# Designing a nanobody against Variovorax TonB

The surface covered by this nanobody centred on a β-strand of TonB, an energy transducer from Variovorax. Beside that strand lay a second stretch of sheet on one side and a group of hydrophobic loop and helix residues on the other.

Target sequence: MAACRDLGTPIFPTLVFPRAAREAHQDGWVILEHDVVDGRMTNIRVVASSPQGMFEESVTTWAPSVYFPLQKDGRGCRRPFVFHNQ

Starting nanobody: QVQLQESGGGLVQAGGSLRLSCTVSGRIGSNSLLGWFRQAAGKGREFVAAMFWDDGKTYHTDSVKGRFTISKDSAKNTMYLQMNSLKPEDTAVYYCAHASYDSGRVSPGPYFNWGQGTQVTVSS

The two are predicted to dock like this:
């Protein structure tokens, strides 16, 4: 179940904690499913999130900017993105 | 370096209960998200429940809310999934999973680290 193994370490640009969530001290997470084609995330879907409506747009708008330098393709990748202040 | 071992699966009649355990070997950092996923035959792996390890805050997918409860015993490095009012559609291989993150920044881990899975079968 490791369809994204051997894709190499992607380069993640900064994903900014949404201001409304930071100000409300709201933690959360998003799990994306996606493919990798030509070094980029494609076919991006939200599989699960909490709370709904808080973090999804930020993650999905940002995800195409992630880059996979090895240029290997993959599909059905699931990645957690955690927004948790301590 | 975290290693995960599930146990507690089995065959149960509809309406019954099971408790799954996920014992974690190695260090669980305070910035950890632990979770349960399941995979029915011919389907993709879907989210069931998750917990932030540091404060125990939990989340459940809608189809299991009120029936499944995720919990932990920090002294035993163990996470549990109490499954009540089981239905045939809950039949799946259940996996525990771990992801780490950076506090104060979004930490996009490359993948969950997965256990080997335990079969749960709910008969009519």
């Amino acid at each position: 179940m490791a369809a994204c193994r051997d894709l190499g370490t992607p380069i993640f640009p900064t994903l900014v904690f949404p201001r409304a969530a930071r100000e409300a001290h709201q933690d959360g997470w998003v799990i994306l499913e996606h493919d990798v084609v030509d070094g980029r995330m494609t076919n991006i879907r939200v599989v699960a999130s909490s709370p709904q409506g808080m973090f999804e747009e930020s993650v999905t708008t940002w995800a195409p900017s992630v880059y996979f330098p090895l240029q290997k393709d993959g599909r059905g990748c699931r990645r957690p993105f955690v927004f948790h202040n301590q | 370096q975290v290693q995960l071992q599930e146990s507690g699966g089995g065959l149960v009649q509809a309406g019954g209960s099971l408790r799954l355990s996920c014992t974690v070997s190695g260090r669980i950092g305070s910035n950890s998200l632990l979770g349960w996923f399941r995979q029915a035959a011919g389907k993709g792996r879907e989210f069931v429940a998750a917990m932030f390890w540091d404060d125990g805050k939990t989340y459940h997918t809608d189809s299991v809310k009120g029936r499944f409860t995720i919990s932990k015993d920090s002294a035993k490095n163990t996470m549990y999934l109490q499954m009540n009012s089981l239905k045939p559609e809950d039949t799946a291989v259940y996996y525990c999973a771990h992801a780490s993150y950076d506090s104060g920044r979004v930490s996009p881990g490359p993948y969950f680290n997965w256990g080997q899975g335990t079969q749960v079968t709910v008969s009519s």

Numbering runs sequentially along each chain and follows no antibody scheme. The nanobody's CDR3 lay along the target's Arg78 to His84 and reached Phe12, Leu15 and Trp62, while CDR2 and the framework covered Trp29 and Ile31.

All structures and outcomes here came from computational prediction, and none was measured. Each variant was compared with the template, the best design up to that point. Substitutions always refer to the binder, and the residues they touch belong to the target.

## Along the central strand

The first variant was F52L/S103W. Phe52 in CDR2 had rested against Trp29, Val82 and His84, and Ser103 in CDR3 against Gln86. It ranked worse, and the model could not place it with confidence. Lost aromatic surface or the added bulk of tryptophan might have been responsible.

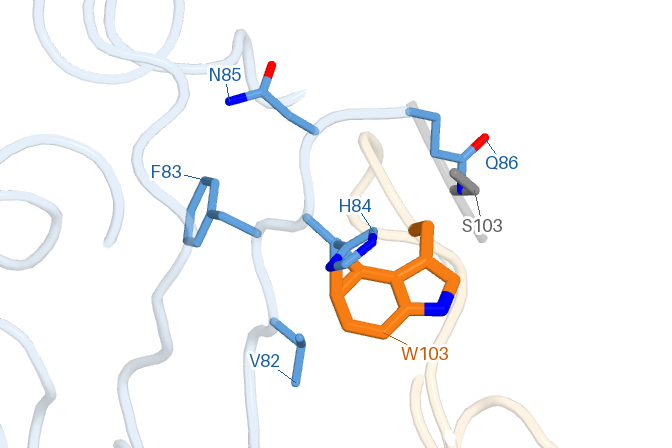
S103W near target His84, Asn85 and Gln86, with the old side chain gray, the new one orange and target residues blue. Only one of the repeated predictions is pictured each time, with dashes for its possible hydrogen bonds; the text follows the consensus of the predictions, so the two can differ.

L33G/V106I/Y111T changed CDR1's Leu33, which touched Val82, and two CDR3 residues. Val106 met Leu15 and Phe83, while Tyr111 lay against Cys4 and Arg5 and hydrogen-bonded to the Cys4 backbone. Predicted affinity decreased. With no reliable binding geometry to inspect, the cause stayed open.

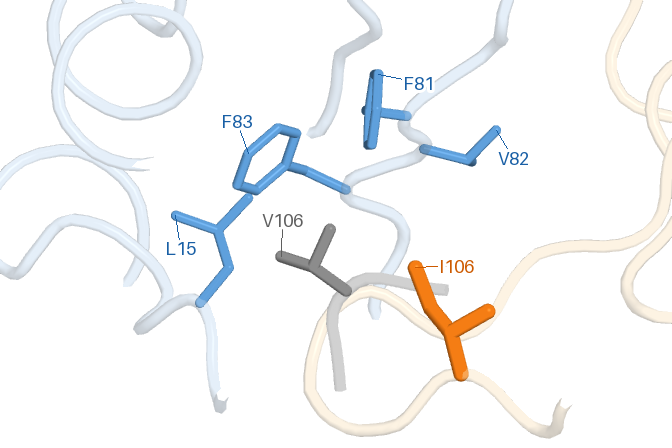
V106I laid onto the earlier design's pose, beside target Leu15, Phe81 and Phe83.

L33I/P110D/Y111D revisited Leu33 and Tyr111 and also replaced Pro110, whose backbone hydrogen-bonded to Arg79. This variant came out far ahead in the prediction and became the template. Ile33 now touched Pro80. Asp111 stayed against Cys4 and bonded to the Arg78 backbone, while Asp110 only grazed Arg78 to Pro80. The binder's Gly109 took over the bond to Arg79, and its Phe47 reached Ile31. Acidic residues plausibly suited this arginine-rich stretch, although no salt bridge appeared and no substitution could be credited alone.

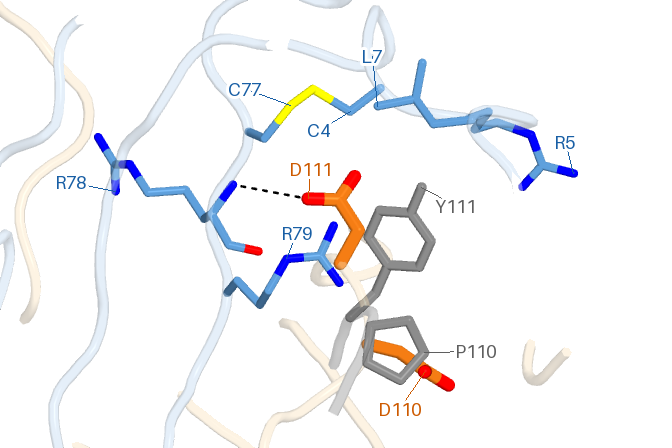
Y111D and P110D near target Cys4, Arg5, Arg78 and Arg79.

## The sheet around Trp29 and Ile31

Y59F/D111T/F112M altered Asp111 and two aromatic residues. Tyr59 in CDR2 lay against Trp29 and Ser50, and Phe112 in CDR3 covered Ile31, Arg78 and Pro80. Predicted binding was much weaker. Phe59 kept the same neighbours, but Met112 lost Pro80, Thr111 lost the Arg78 bond, and the binder's Phe47 left Ile31. The packing around Ile31 had probably loosened.

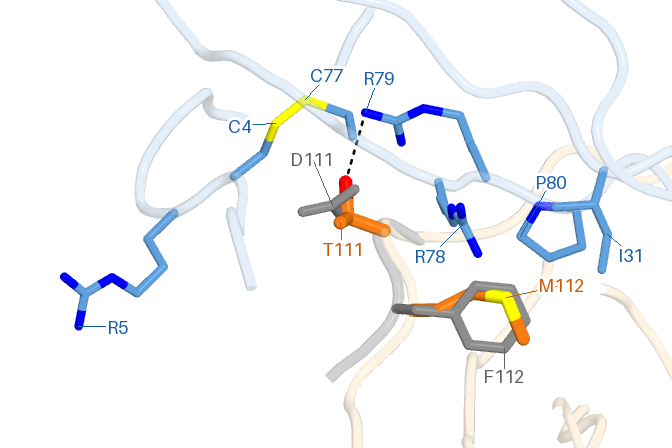
F112M and D111T with target Cys4, Ile31, Arg78 and Pro80.

Next came I33W/Y59D/D110N, replacing Ile33 at Pro80, Tyr59 at Trp29 and Ser50, and the lightly engaged Asp110. It ranked far worse. Trp33 contacted Trp29 instead of Pro80, and Asp59 hydrogen-bonded to Ser50 but left Trp29. Asn110 remained peripheral, and the binder's Phe112 lost its backbone bond to Arg78. A new polar contact seemed poor compensation for the disrupted packing.

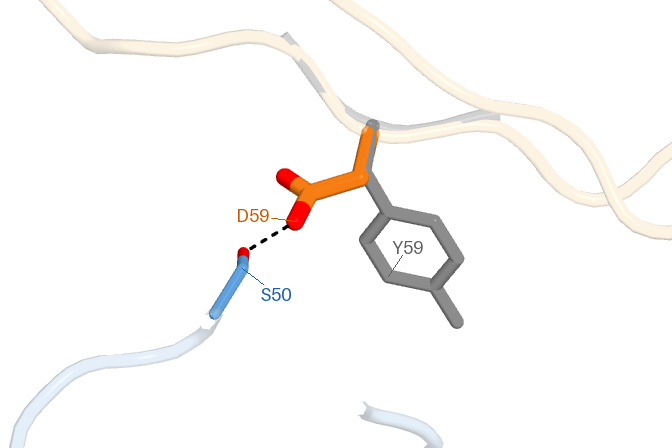
Y59D beside target Ser50, with the old binder laid onto the new pose.

Y59W/Y101T combined a larger ring in place of Tyr59 with a smaller side chain in place of CDR3's Tyr101, which touched Val82. Predicted affinity was much lower. Trp59 kept Trp29 but not Ser50, Thr101 hardly reached the strand, and the binder's Phe52 shifted from Trp29 to His84. Both tyrosines may have fitted their sites more closely than the replacements did.

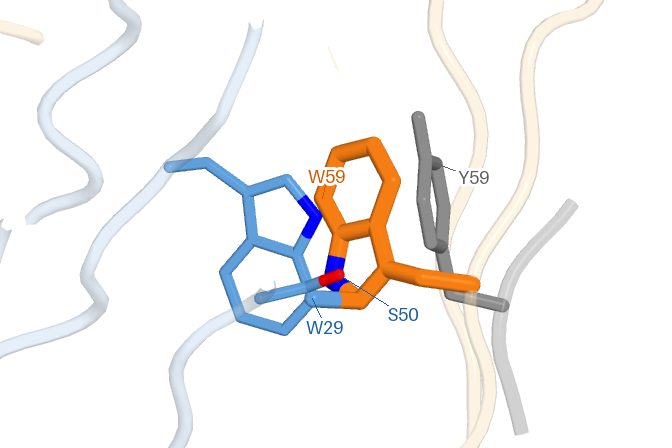
Y59W against target Trp29 and Ser50.

## The patch at Leu15 and Phe83

In D55N/V106A, Asp55 of CDR2 had no lasting target contact, whereas Val106 touched Leu15, Phe17 and Phe83. Predicted affinity increased, and both substitutions entered the template. Ala106 retained Leu15 and Phe83, the binder's Pro108 reached Trp62, and its Phe112 added Arg79. A smaller side chain may have let CDR3 settle more closely. Asn55 made no steady contact either, but it removed a charge that had sat near the target's Asp27 in the starting design, so either change could have helped.

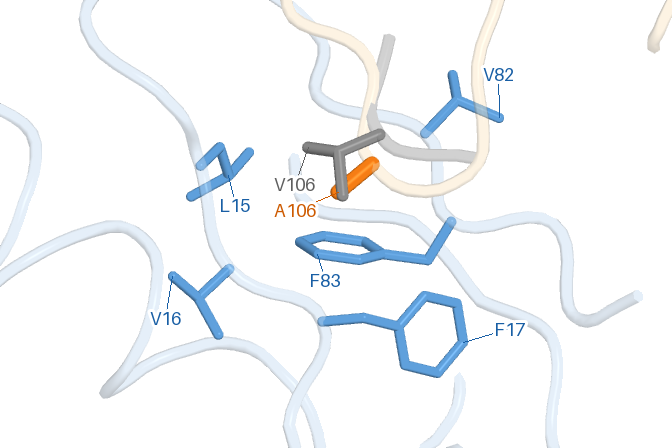
V106A beside target Leu15, Phe17 and Phe83.

Y59M/A106I replaced the tyrosine at Trp29 and Ser50 and the alanine at Leu15 and Phe83. It fell far behind in the prediction. Met59 touched Trp29 and Ala48, and Ile106 added Val16 and Phe17. However, the binder's Pro108 lost Trp62, its Phe112 lost Arg79 and its Phe47 lost Trp29. Extra bulk at 106 may have nudged the loop away, though losing Tyr59 could also explain the drop.

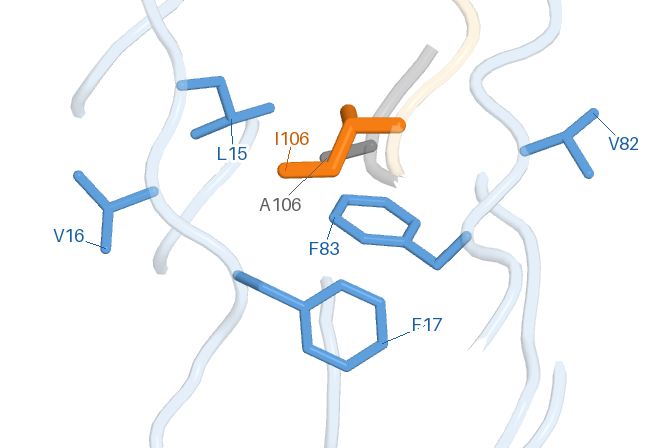
A106I among target Leu15, Val16, Phe17 and Phe83.

## CDR3 from Arg79 to His84

S107R/D110K introduced two positive charges. Ser107 had paired backbone to backbone with Val82, and Asp110 had skimmed Arg78 to Pro80. The variant ranked worse. Arg107 preserved the pairing and added a hydrogen bond to His84, while Lys110 stayed marginal and the binder's Phe112 lost Arg79. Placing lysine near the target's arginines was a plausible cost.

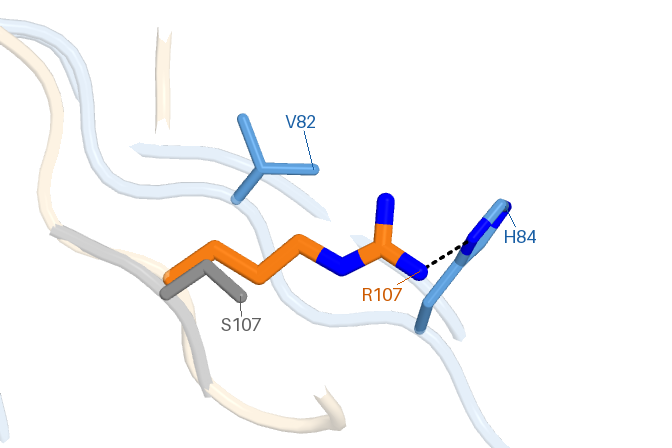
S107R alongside target Val82 and His84.

Y101F/P108L/F112V changed Tyr101 at Val82 and His84, Pro108 among Phe12, Trp62 and Phe81, and Phe112 over Ile31 and Arg78 to Pro80. Predicted affinity decreased sharply. Phe101 kept its partners, and Leu108 extended to Met41, Val66 and Arg79, but Val112 held only Arg78. Uncovering Ile31 and Pro80, or losing proline's rigidity, probably outweighed the leucine's reach.

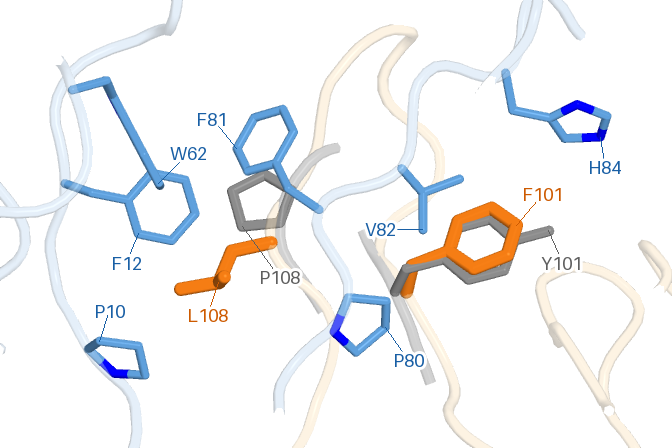
P108L and Y101F with target Phe12, Trp62, Phe81, Val82 and His84.

Y101H/R105T/D110E involved Tyr101 and Asp110 again, along with Arg105. That arginine lay against Phe17 and paired with the His84 backbone, but sat close to the like-charged Arg22. Predicted binding was far weaker. Thr105 kept Phe17 and the pairing and hydrogen-bonded to Arg22. His101 lost His84, and Glu110 stayed at the margin. Relieving the apparent repulsion was not enough, perhaps because packing near His84 suffered.

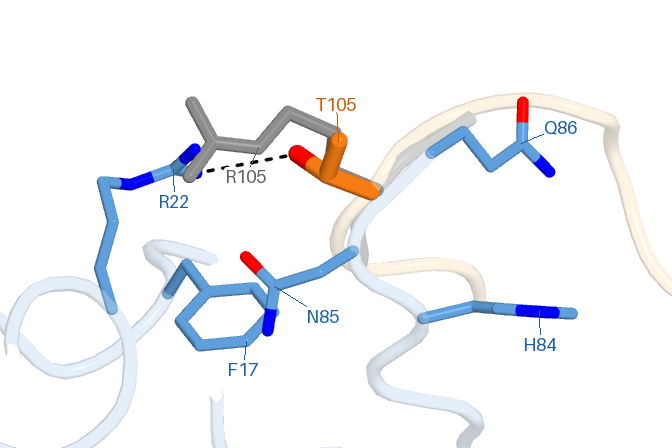
R105T near target Phe17, Arg22 and His84.

P108G/G109P/F112G removed the side chains of Pro108, at Phe12, Trp62 and Phe81, and of Phe112, over Ile31 and Pro80. It also replaced Gly109, whose backbone bonded to Arg79 and Pro80. The variant ranked far worse and had no dependable placement on the target. Glycine offers little to pack with and proline has no amide hydrogen to donate, so both packing and strand pairing probably suffered.

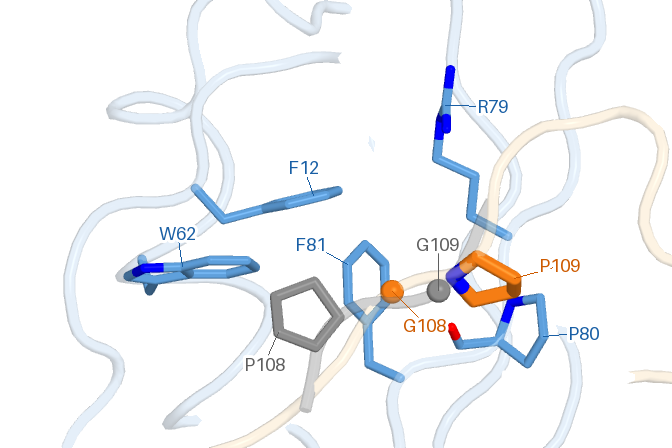
P108G and G109P with target Phe12, Trp62, Arg79, Pro80 and Phe81.

## Around Phe17 and its neighbours

R105Q/S107Y changed the arginine against Phe17 and the serine paired with Val82. Predicted affinity was far lower. Both backbone pairings survived, Gln105 kept Phe17 and bonded to Arg22, and Tyr107 added nothing. The binder's Phe112 lost Arg79, but the contacts otherwise did little to explain so large a drop.

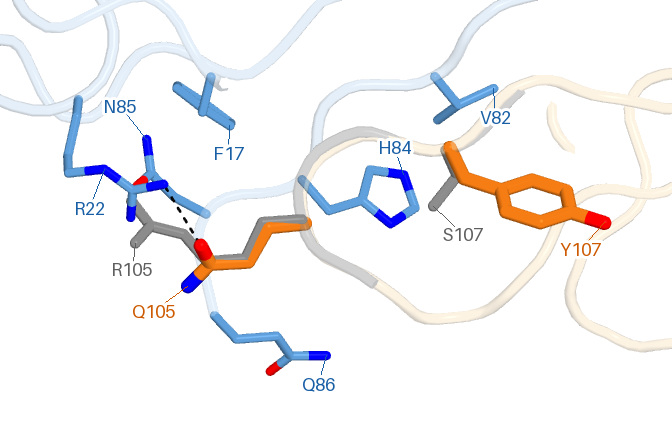
R105Q and S107Y near target Phe17, Arg22, Val82 and His84.

D102Y/A106Y/D111K replaced Asp102, which just brushed Phe12, Ala106 at Leu15 and Phe83, and Asp111 at Cys4. It came out behind in the prediction. Tyr102 found no stable partner and Lys111 stayed at Cys4. Tyr106 spread to Trp62 and Phe81, while the binder's Pro108 lost Trp62. The ring may have competed with that proline, and lysine may have been unwelcome near the target's arginines.

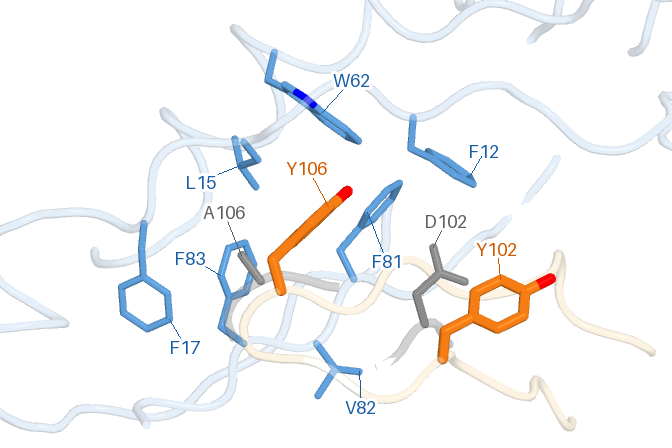
A106Y and D102Y with target Phe12, Leu15, Trp62, Phe81 and Phe83.

Y59R/R105K exchanged the tyrosine at Trp29 and Ser50 and the arginine at Phe17. Predicted binding weakened greatly. Arg59 kept both partners and bonded to the Ser49 backbone, Lys105 touched Phe17 and Gln86, and the binder's Phe112 lost Arg79. Since lysine preserved the charge, arginine's shape may have mattered at 105, although Tyr59 was lost too.

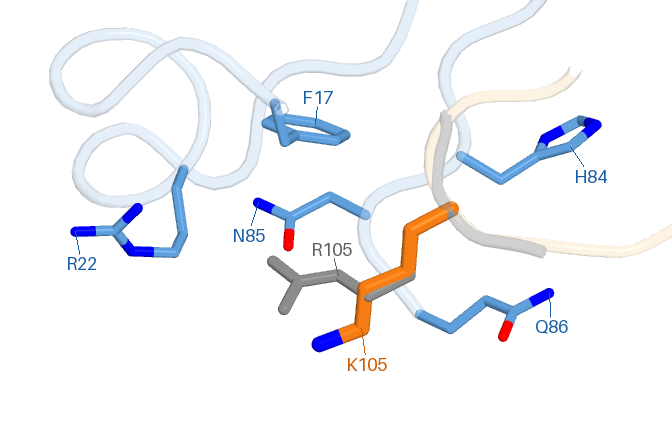
R105K beside target Phe17, Arg22, His84 and Gln86.

F52L/R105L/D110Y replaced Phe52 at Trp29 and Val82, Arg105 at Phe17, and the peripheral Asp110. It ranked far worse. Leu52 kept its neighbours, Leu105 touched Phe17 and Gln86, and Tyr110 reached Phe12, while the binder's Phe112 again lost Arg79. The contacts gave no clear explanation, though the loss of an acidic residue near the target's arginines may have contributed.

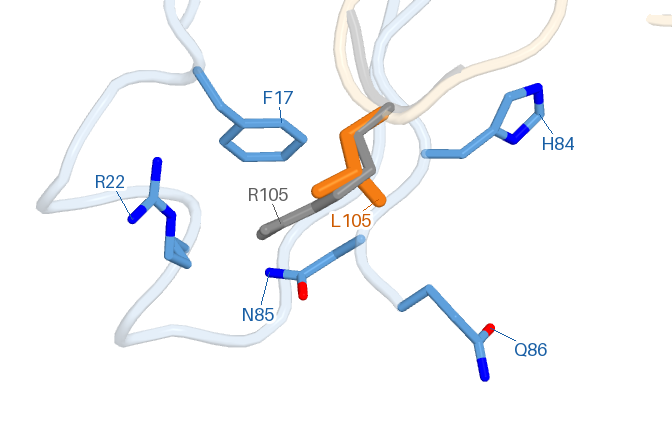
R105L near target Phe17, Arg22, His84 and Gln86.

## The interface as a whole

The best design carried L33I/D55N/V106A/P110D/Y111D. It ranked far better than the starting nanobody, with a confidently predicted interface.

Final sequence: QVQLQESGGGLVQAGGSLRLSCTVSGRIGSNSILGWFRQAAGKGREFVAAMFWDNGKTYHTDSVKGRFTISKDSAKNTMYLQMNSLKPEDTAVYYCAHASYDSGRASPGDDFNWGQGTQVTVSS

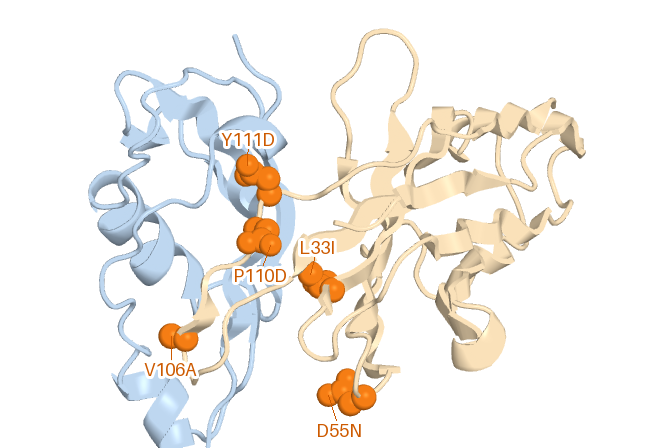
The final complex, with the target pale blue, the binder pale orange and side chains that differ from the start shown as orange spheres.

Every variant combined substitutions, so preferences at single positions remained inferences. The predictions favored a CDR3 whose backbone paired with the target's strand, through binder residues 105, 107, 109 and 112 opposite His84, Val82, Pro80 and Arg78.

Around that pairing, they favored flat or aromatic side chains: the binder's Phe112 over Ile31 and Pro80, Tyr101 at Val82 and His84, and Phe47, Phe52 and Tyr59 around Trp29. Arg105 against Phe17 belonged here too, since every variant replacing it ranked far worse despite the nearby Arg22. Compact residues were preferred elsewhere, with the binder's Ile33 at Pro80, Ala106 at Leu15 and Phe83, Pro108 at Phe12, Trp62 and Phe81, and small Ser107 and Gly109 along the strand. Aspartates at 110 and 111 suited the region near the target's Arg78 and Arg79, and neutral Asn55 accompanied a predicted gain.

The predictions argued against replacing Tyr59 or Phe112, adding bulk at 106 to 108, or putting lysine at 110 or 111. They also gave no reason to chase extra contacts, which repeatedly appeared in variants that ranked worse.